The target was an ArnR1-like winged helix-turn-helix domain-containing protein.

Target sequence: MENFALIPRLSGKSAKRNRMEIYIDVLKAINAGVCKPTNIMYRSNLCWRPLKEVLSELEVLGLIRKEKVETKSGTRKRSIYLITERGKSVLKKVSELELEFTKVFSKVLQPIYEKV

Starting minibinder sequence: MSKEDELSEEQQRFLAGLLMDEPVERMGIEGGLSKEQQREAFKEFIERIKDKFSPEFIKILEEGFEESMEKFWKAKAQQ

Predicted starting complex, target first:
Amino acid sequence: MENFALIPRLSGKSAKRNRMEIYIDVLKAINAGVCKPTNIMYRSNLCWRPLKEVLSELEVLGLIRKEKVETKSGTRKRSIYLITERGKSVLKKVSELELEFTKVFSKVLQPIYEKV
Amino acid sequence: MSKEDELSEEQQRFLAGLLMDEPVERMGIEGGLSKEQQREAFKEFIERIKDKFSPEFIKILEEGFEESMEKFWKAKAQQ
Repeated sequence: MENFALIPRLSGKSAKRNRMEIYIDVLKAINAGVCKPTNIMYRSNLCWRPLKEVLSELEVLGLIRKEKVETKSGTRKRSIYLITERGKSVLKKVSELELEFTKVFSKVLQPIYEKV
Repeated sequence: MSKEDELSEEQQRFLAGLLMDEPVERMGIEGGLSKEQQREAFKEFIERIKDKFSPEFIKILEEGFEESMEKFWKAKAQQ
């Protein structure tokens, strides 16, 4: 699975994802129906604490929503995360921008790849 | 009508700034582009997308780009 990036990373092996890339990776997981935090963690390749911070930030932005669901006992609740219409709109716009960025910036960065 | 399904202008500006940080940084560092070359590349990008997005969204992207450019070149001037 490849992480999101508007411009292909030139040295990408150990490159750290920036904040927007992480937002999009988490949004994509949730948009695909991955609703439980544990599963989102594995799908987005994040540890618990960074994931909780990202989820909180995305919720504040209105891109996802938290829903509390009861366990069988009815005394314990678990949180699941669902994408909002606003979150779907952001993913669609970002995907369209990525396609156009690639066309423009691959030419701009192409001389770096040709070292021979 | 309840809450609008659109991001607030402030939220859009925030996300646009984050979105533009990567291309600005990579053009300037990995690409070695000058400030002028970065602006030329961004203009070409805008020309490709302006008929696919609203004028309001295009303006927000332009503002985000300028914000990212200011941050990048200020940091570079301080080395």

All structures and binding effects described here were predicted computationally, and none was measured by experiment.

## Trial 1: positions 31 and 45

Gly31→Ala/Phe45→Trp was predicted to weaken binding. Ala31, in the binder's first helix, settled against target Leu109, which glycine had only grazed. In the second helix, Trp45 hydrogen-bonded to the backbone of target Leu97 but lost Val104. The binder shifted and gave up its contacts with target Leu6. Either edit could have been responsible, and the starting sequence remained the working design.

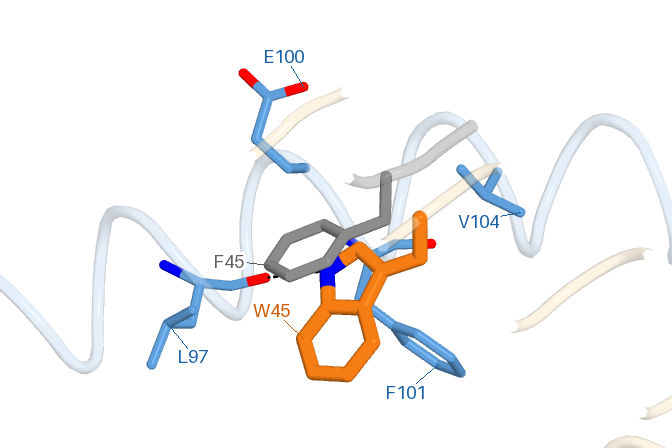
Phe45→Trp, with the old side chain in gray, the new one in orange, and target Leu97, Glu100, Phe101 and Val104 in blue. Throughout, dashed lines are the polar contacts of just the one model drawn; only those that persist from model to model count as bonds in the text.

## Trial 2: positions 14, 22 and 44

The Phe14→Tyr/Glu22→Ile/Glu44→Asp substitutions enhanced predicted affinity for the target. In the first helix, Tyr14 traded packing against target Leu61 for a hydrogen bond to Tyr23. Ile22 gave up a hydrogen bond to the backbone of target Leu6 and lay against Met20 and Glu21, plausibly relieving repulsion between two glutamates. Asp44, in the second helix, still touched target Val104. All three edits entered the working design, their separate contributions unknown.

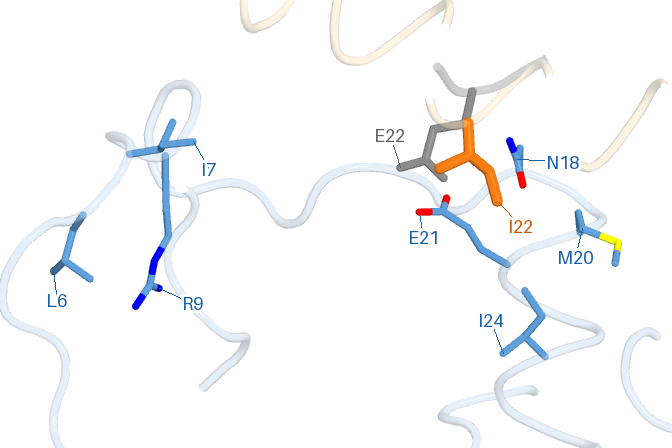
Glu22→Ile among target residues including Leu6, Met20 and Glu21.

## Trial 3: positions 14, 19 and 45

With Tyr14→Trp/Leu19→Ile/Phe45→Tyr applied, binding was expected to fall sharply. Trp14 touched target Tyr23 and Leu61 but lacked tyrosine's hydrogen bond. Ile19 reached beyond target Met20 to Val94 and Leu97, while Tyr45 bonded to the backbone of that leucine. The added contacts apparently did not offset the losses, and the edits were dropped.

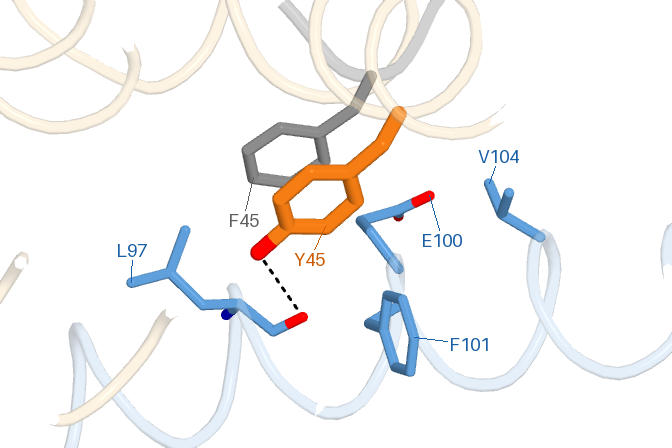
Phe45→Tyr beside target Leu97, Glu100, Phe101 and Val104.

## Trial 4: positions 7, 14 and 18

Leu7→Arg/Tyr14→His/Leu18→Gln greatly weakened modelled binding. Leu7, in the binder's opening loop, had rested on target Leu61 and Arg86. Arginine found no lasting partner there, perhaps because like charges repel. His14 lost the bond to target Tyr23, and Gln18, in the first helix, lost target Arg19, although its backbone bonded to target Asn18. None of these edits was kept.

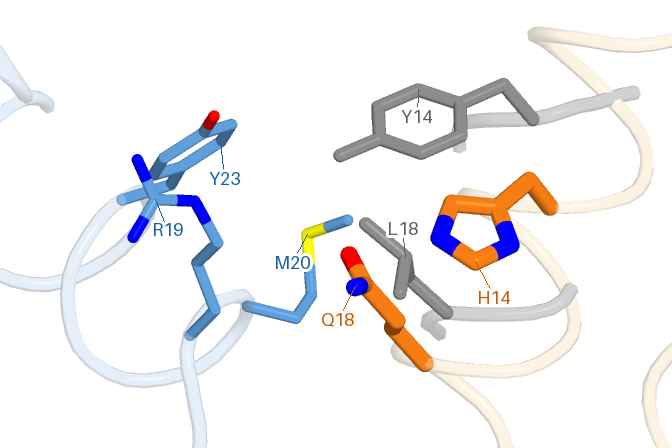
Leu18→Gln and Tyr14→His near target Arg19, Met20 and Tyr23.

## Trial 5: position 14

The Tyr14→Trp substitution alone greatly reduced predicted affinity. Packing against target Tyr23 and Leu61 replaced the hydrogen bond to Tyr23, while binder Leu15 and Leu18 came away from target Tyr23 and Arg19, respectively. The bulkier indole probably could not reproduce the hydroxyl's bond and also disturbed its neighbors. Tyrosine stayed.

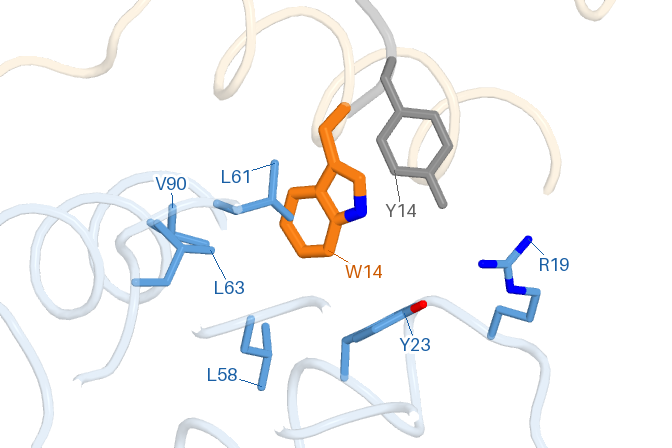
Tyr14→Trp among target residues including Arg19, Tyr23 and Leu61.

## Trial 6: position 23

With Pro23→Phe applied, binding was predicted to be enhanced. This first-helix position touched target Phe101 both before and after, but its neighbors adjusted. Binder Leu19 moved from target Met20 to Leu97, Ile22 reached target Asn18, and Arg26 met target Phe101. Removing proline may have regularized the helix, and an aromatic ring probably suited the hydrophobic surface. Phe23 joined the working design.

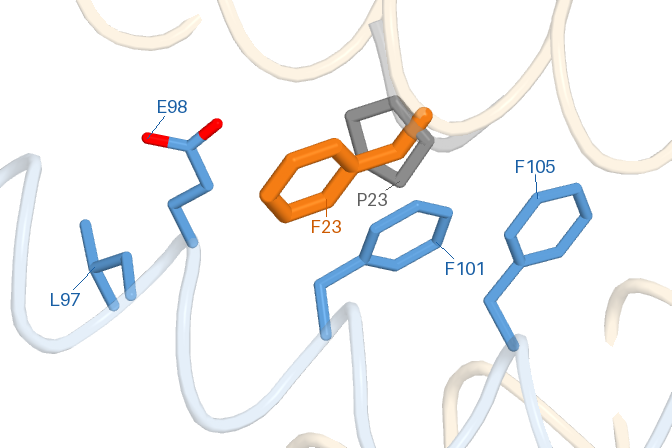
Pro23→Phe facing target Leu97, Glu98, Phe101 and Phe105.

## Trial 7: positions 8 and 45

Ser8→Thr/Phe45→Tyr weakened computed binding. Loop position 8 made no sustained contact with the target as either residue. Tyr45 exchanged packing against target Leu97 for a hydrogen bond to its backbone and picked up Val104, while binder Leu19 also left Leu97. The contacts pointed toward position 45, though a paired trial could not establish that. Both edits were discarded.

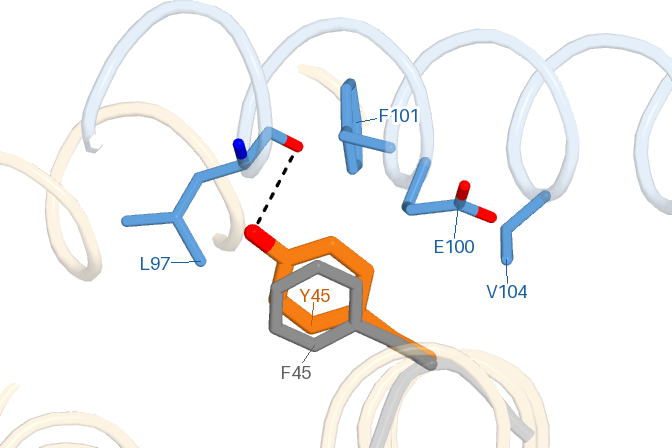
Phe45→Tyr with target Leu97, Glu100, Phe101 and Val104.

## Trial 8: position 14

The Tyr14→Trp substitution, now made alongside Phe23, reduced modelled affinity. Trp14 spread across target Tyr23, Leu58, Leu61 and Leu63, but the hydrogen bond disappeared and the binder moved on the target. Binder Gln11 lost target Leu61, and Leu15 lost target Tyr23. Wider hydrophobic contact at one position seemed to cost the fit around it, so the working design was unchanged.

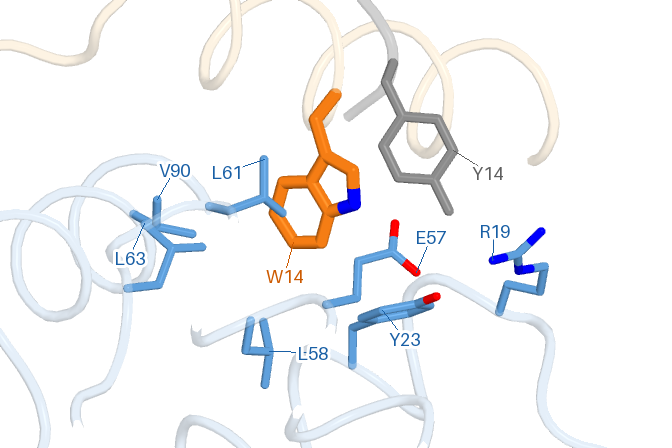
Tyr14→Trp among target residues including Tyr23, Leu58, Leu61 and Leu63.

## Trial 9: positions 3 and 18

With Lys3→Arg/Leu18→Val applied, predicted binding was much reduced. Loop residue 3 lost its backbone hydrogen bond to target Arg86. Leu18 had spanned target Arg19, Met20 and Tyr23, whereas valine reached only Met20. Valine is shorter and less favorable in helices, which may have mattered, but its effect was not isolated. Neither edit was retained.

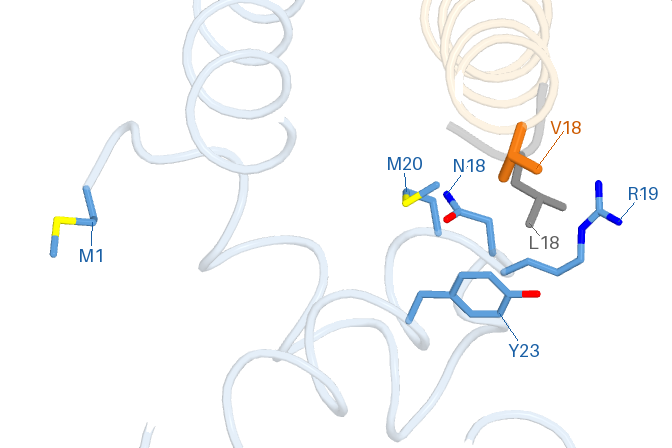
Leu18→Val near target Asn18, Arg19, Met20 and Tyr23.

## Trial 10: positions 14 and 44

Tyr14→Trp/Asp44→Glu was predicted to weaken binding severely. Trp14 again exchanged the bond to target Tyr23 for contact with nearby leucines, and the binder again shifted. Glu44 preserved aspartate's packing against target Val104 and its salt bridge to Lys107, so the contacts at position 44 did not explain why the loss was larger than with tryptophan alone. The pair was set aside.

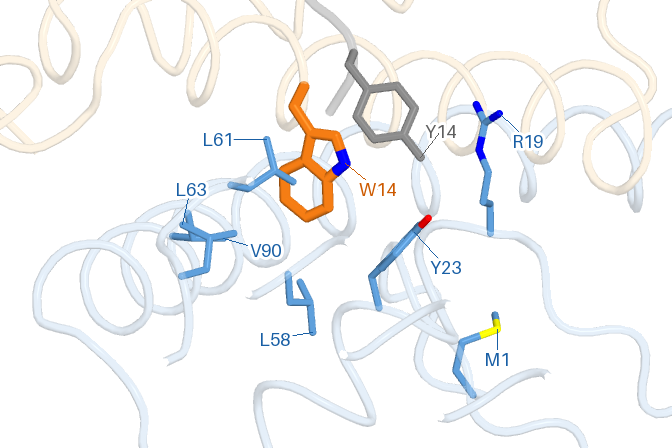
Tyr14→Trp with target residues including Tyr23, Leu58, Leu61 and Leu63.

## Trial 11: position 45

The Phe45→Tyr substitution by itself lowered computed affinity. The new hydroxyl bonded to the backbone of target Leu97, but both this ring and binder Leu19 stopped packing against that residue. A hydroxyl must shed water to enter an interface, and here its bond probably repaid neither that cost nor the altered packing. Phe45 remained.

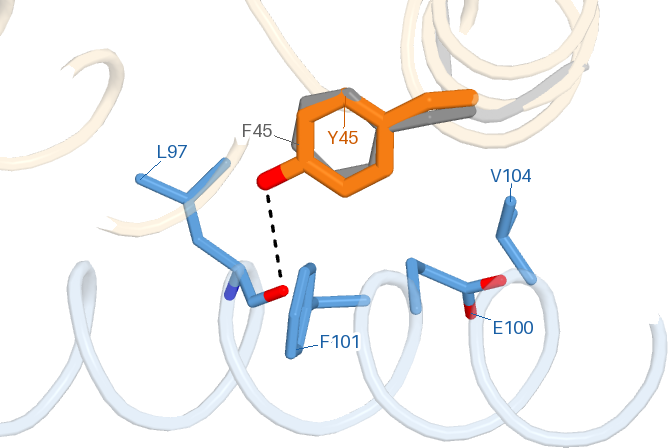
Phe45→Tyr next to target Leu97, Glu100, Phe101 and Val104.

## Trial 12: positions 18 and 44

With Leu18→Glu/Asp44→Glu applied, binding was expected to be far weaker. Glu18 held on to target Met20 but lost Arg19 and Tyr23, and binder Tyr14 also separated from Tyr23. Glu44 kept the salt bridge to target Lys107. Placing a charge where leucine had packed was the likelier cause, especially as no salt bridge to target Arg19 formed. The working design stood.

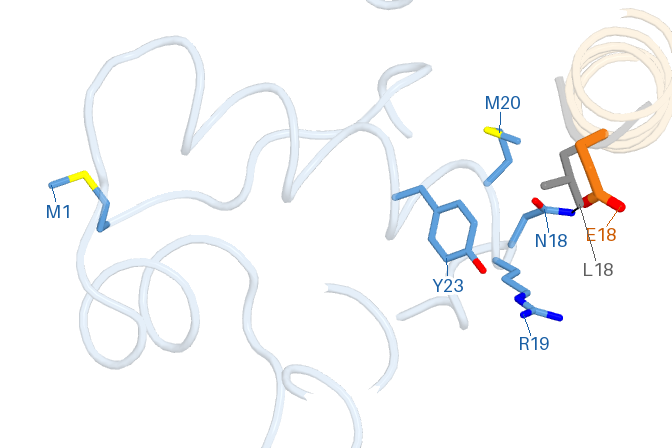
Leu18→Glu beside target Asn18, Arg19, Met20 and Tyr23.

## Trial 13: positions 5 and 11

Asp5→Phe/Gln11→Glu greatly weakened predicted binding. Loop residue Asp5 had only brushed target Arg86, whereas Phe5 lay against target Lys93. Glu11, in the first helix, stayed on target Leu61 and added a salt bridge to Arg86. These local gains did not explain the result. The cost may have arisen farther along the helix, where binder Tyr14 and Leu15 stopped packing against target Tyr23. Both edits were dropped.

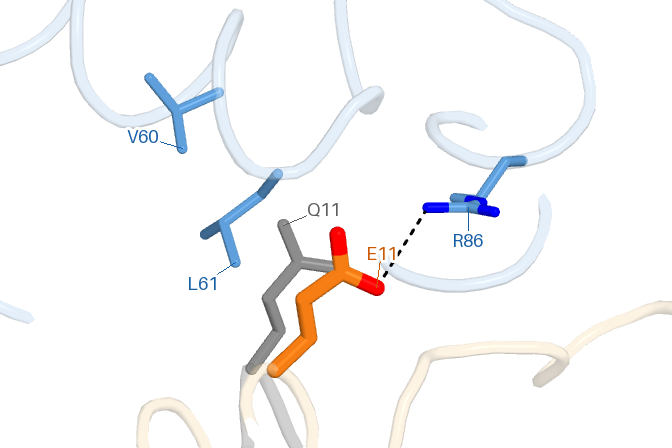
Gln11→Glu near target Val60, Leu61 and Arg86.

## Trial 14: positions 22 and 44

The Ile22→His/Asp44→Glu substitutions enhanced modelled affinity. His22 lost isoleucine's contact with target Met20, stayed against Asn18 and Glu21, and formed hydrogen bonds to Asn18 and Glu98. Its imidazole can both donate and accept such bonds, which plausibly suited this polar patch. Glu44 kept the same partners, target Val104 and Lys107, so histidine was the likelier contributor, though it was not tested alone. Both edits entered the working design.

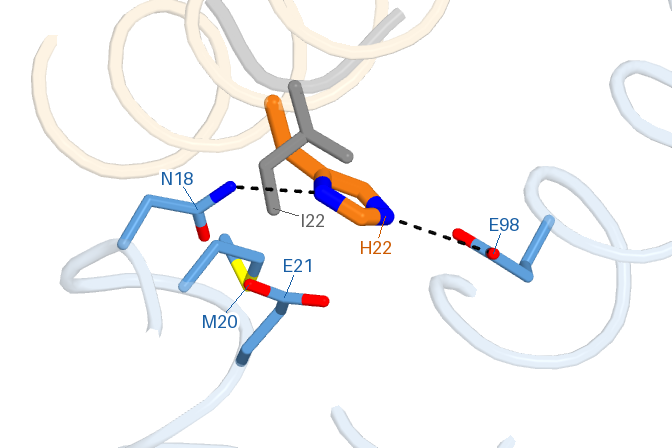
Ile22→His among target Asn18, Met20, Glu21 and Glu98.

## Trial 15: positions 26, 45 and 48

With Arg26→Lys/Phe45→Met/Arg48→Glu applied, computed binding was reduced. Arg26, in the first helix, had formed a salt bridge with target Glu98, hydrogen-bonded to Thr102 and touched Phe101 and Phe105. Lysine retained only Phe101. Met45 lost target Leu97, and Glu48, in the second helix, replaced a salt bridge to target Glu100 with a like-charge pairing. Any of the three could have contributed, and none was kept.

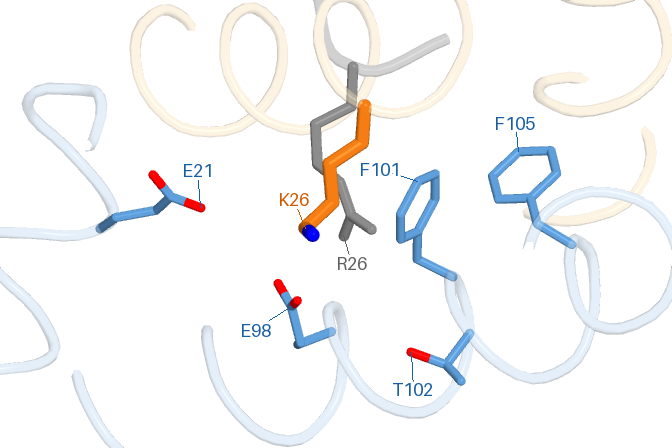
Arg26→Lys facing target Glu98, Phe101, Thr102 and Phe105.

## Trial 16: positions 18, 23 and 61

Leu18→Gln/Phe23→Trp/Leu61→Tyr was predicted to weaken binding greatly. Gln18 lost target Arg19 and Tyr23. Trp23 and the third-helix residue Tyr61 both settled against target Leu97, but binder His22 lost its hydrogen bonds to target Asn18 and Glu98. Poorer packing at position 18 and crowding by the larger rings were both possible causes. The edits were not carried forward.

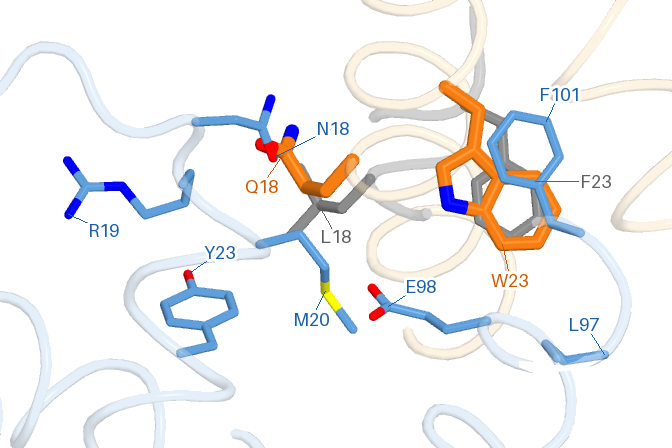
Phe23→Trp and Leu18→Gln among target residues including Arg19, Tyr23, Leu97 and Phe101.

## The final design

The best design came from trial 14 and was predicted to bind far better than the start. It carried Phe14→Tyr/Glu22→His/Pro23→Phe, position 44 having returned to glutamate.

Final sequence: MSKEDELSEEQQRYLAGLLMDHFVERMGIEGGLSKEQQREAFKEFIERIKDKFSPEFIKILEEGFEESMEKFWKAKAQQ

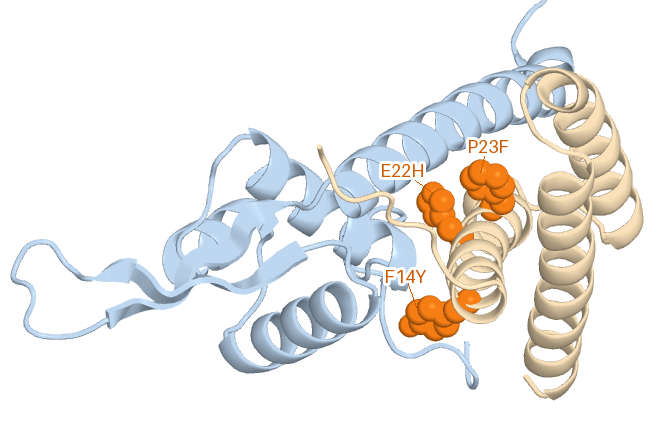
The whole final complex, with the target in pale blue, the binder in pale orange, and side chains that differ from the start as orange spheres.

## What the target wanted from a binder

In the binder's first helix, the predictions favored tyrosine at 14, hydrogen-bonded to target Tyr23, and leucine at 18, spanning target Arg19, Met20 and Tyr23. They also favored a hydrogen-bonding histidine at 22 between target Asn18 and Glu98, and phenylalanine at 23 against target Phe101. In the second helix, phenylalanine at 45 was preferred against target Leu97 and Phe101. Binder Arg26, Arg48 and Lys52 complemented target Glu98 and Glu100, while either acidic residue at 44 paired with target Lys107. Single edits supported the choices at 14, 23 and 45, and the rest relied on combined edits or contacts alone.

The predictions disfavored tryptophan at 14 and tyrosine at 45, along with designs that put a shorter or polar residue at 18 or an acid at 48. A new hydrogen bond, salt bridge or larger ring was generally a poor trade when existing contacts around target Tyr23 or Leu97 were lost with it.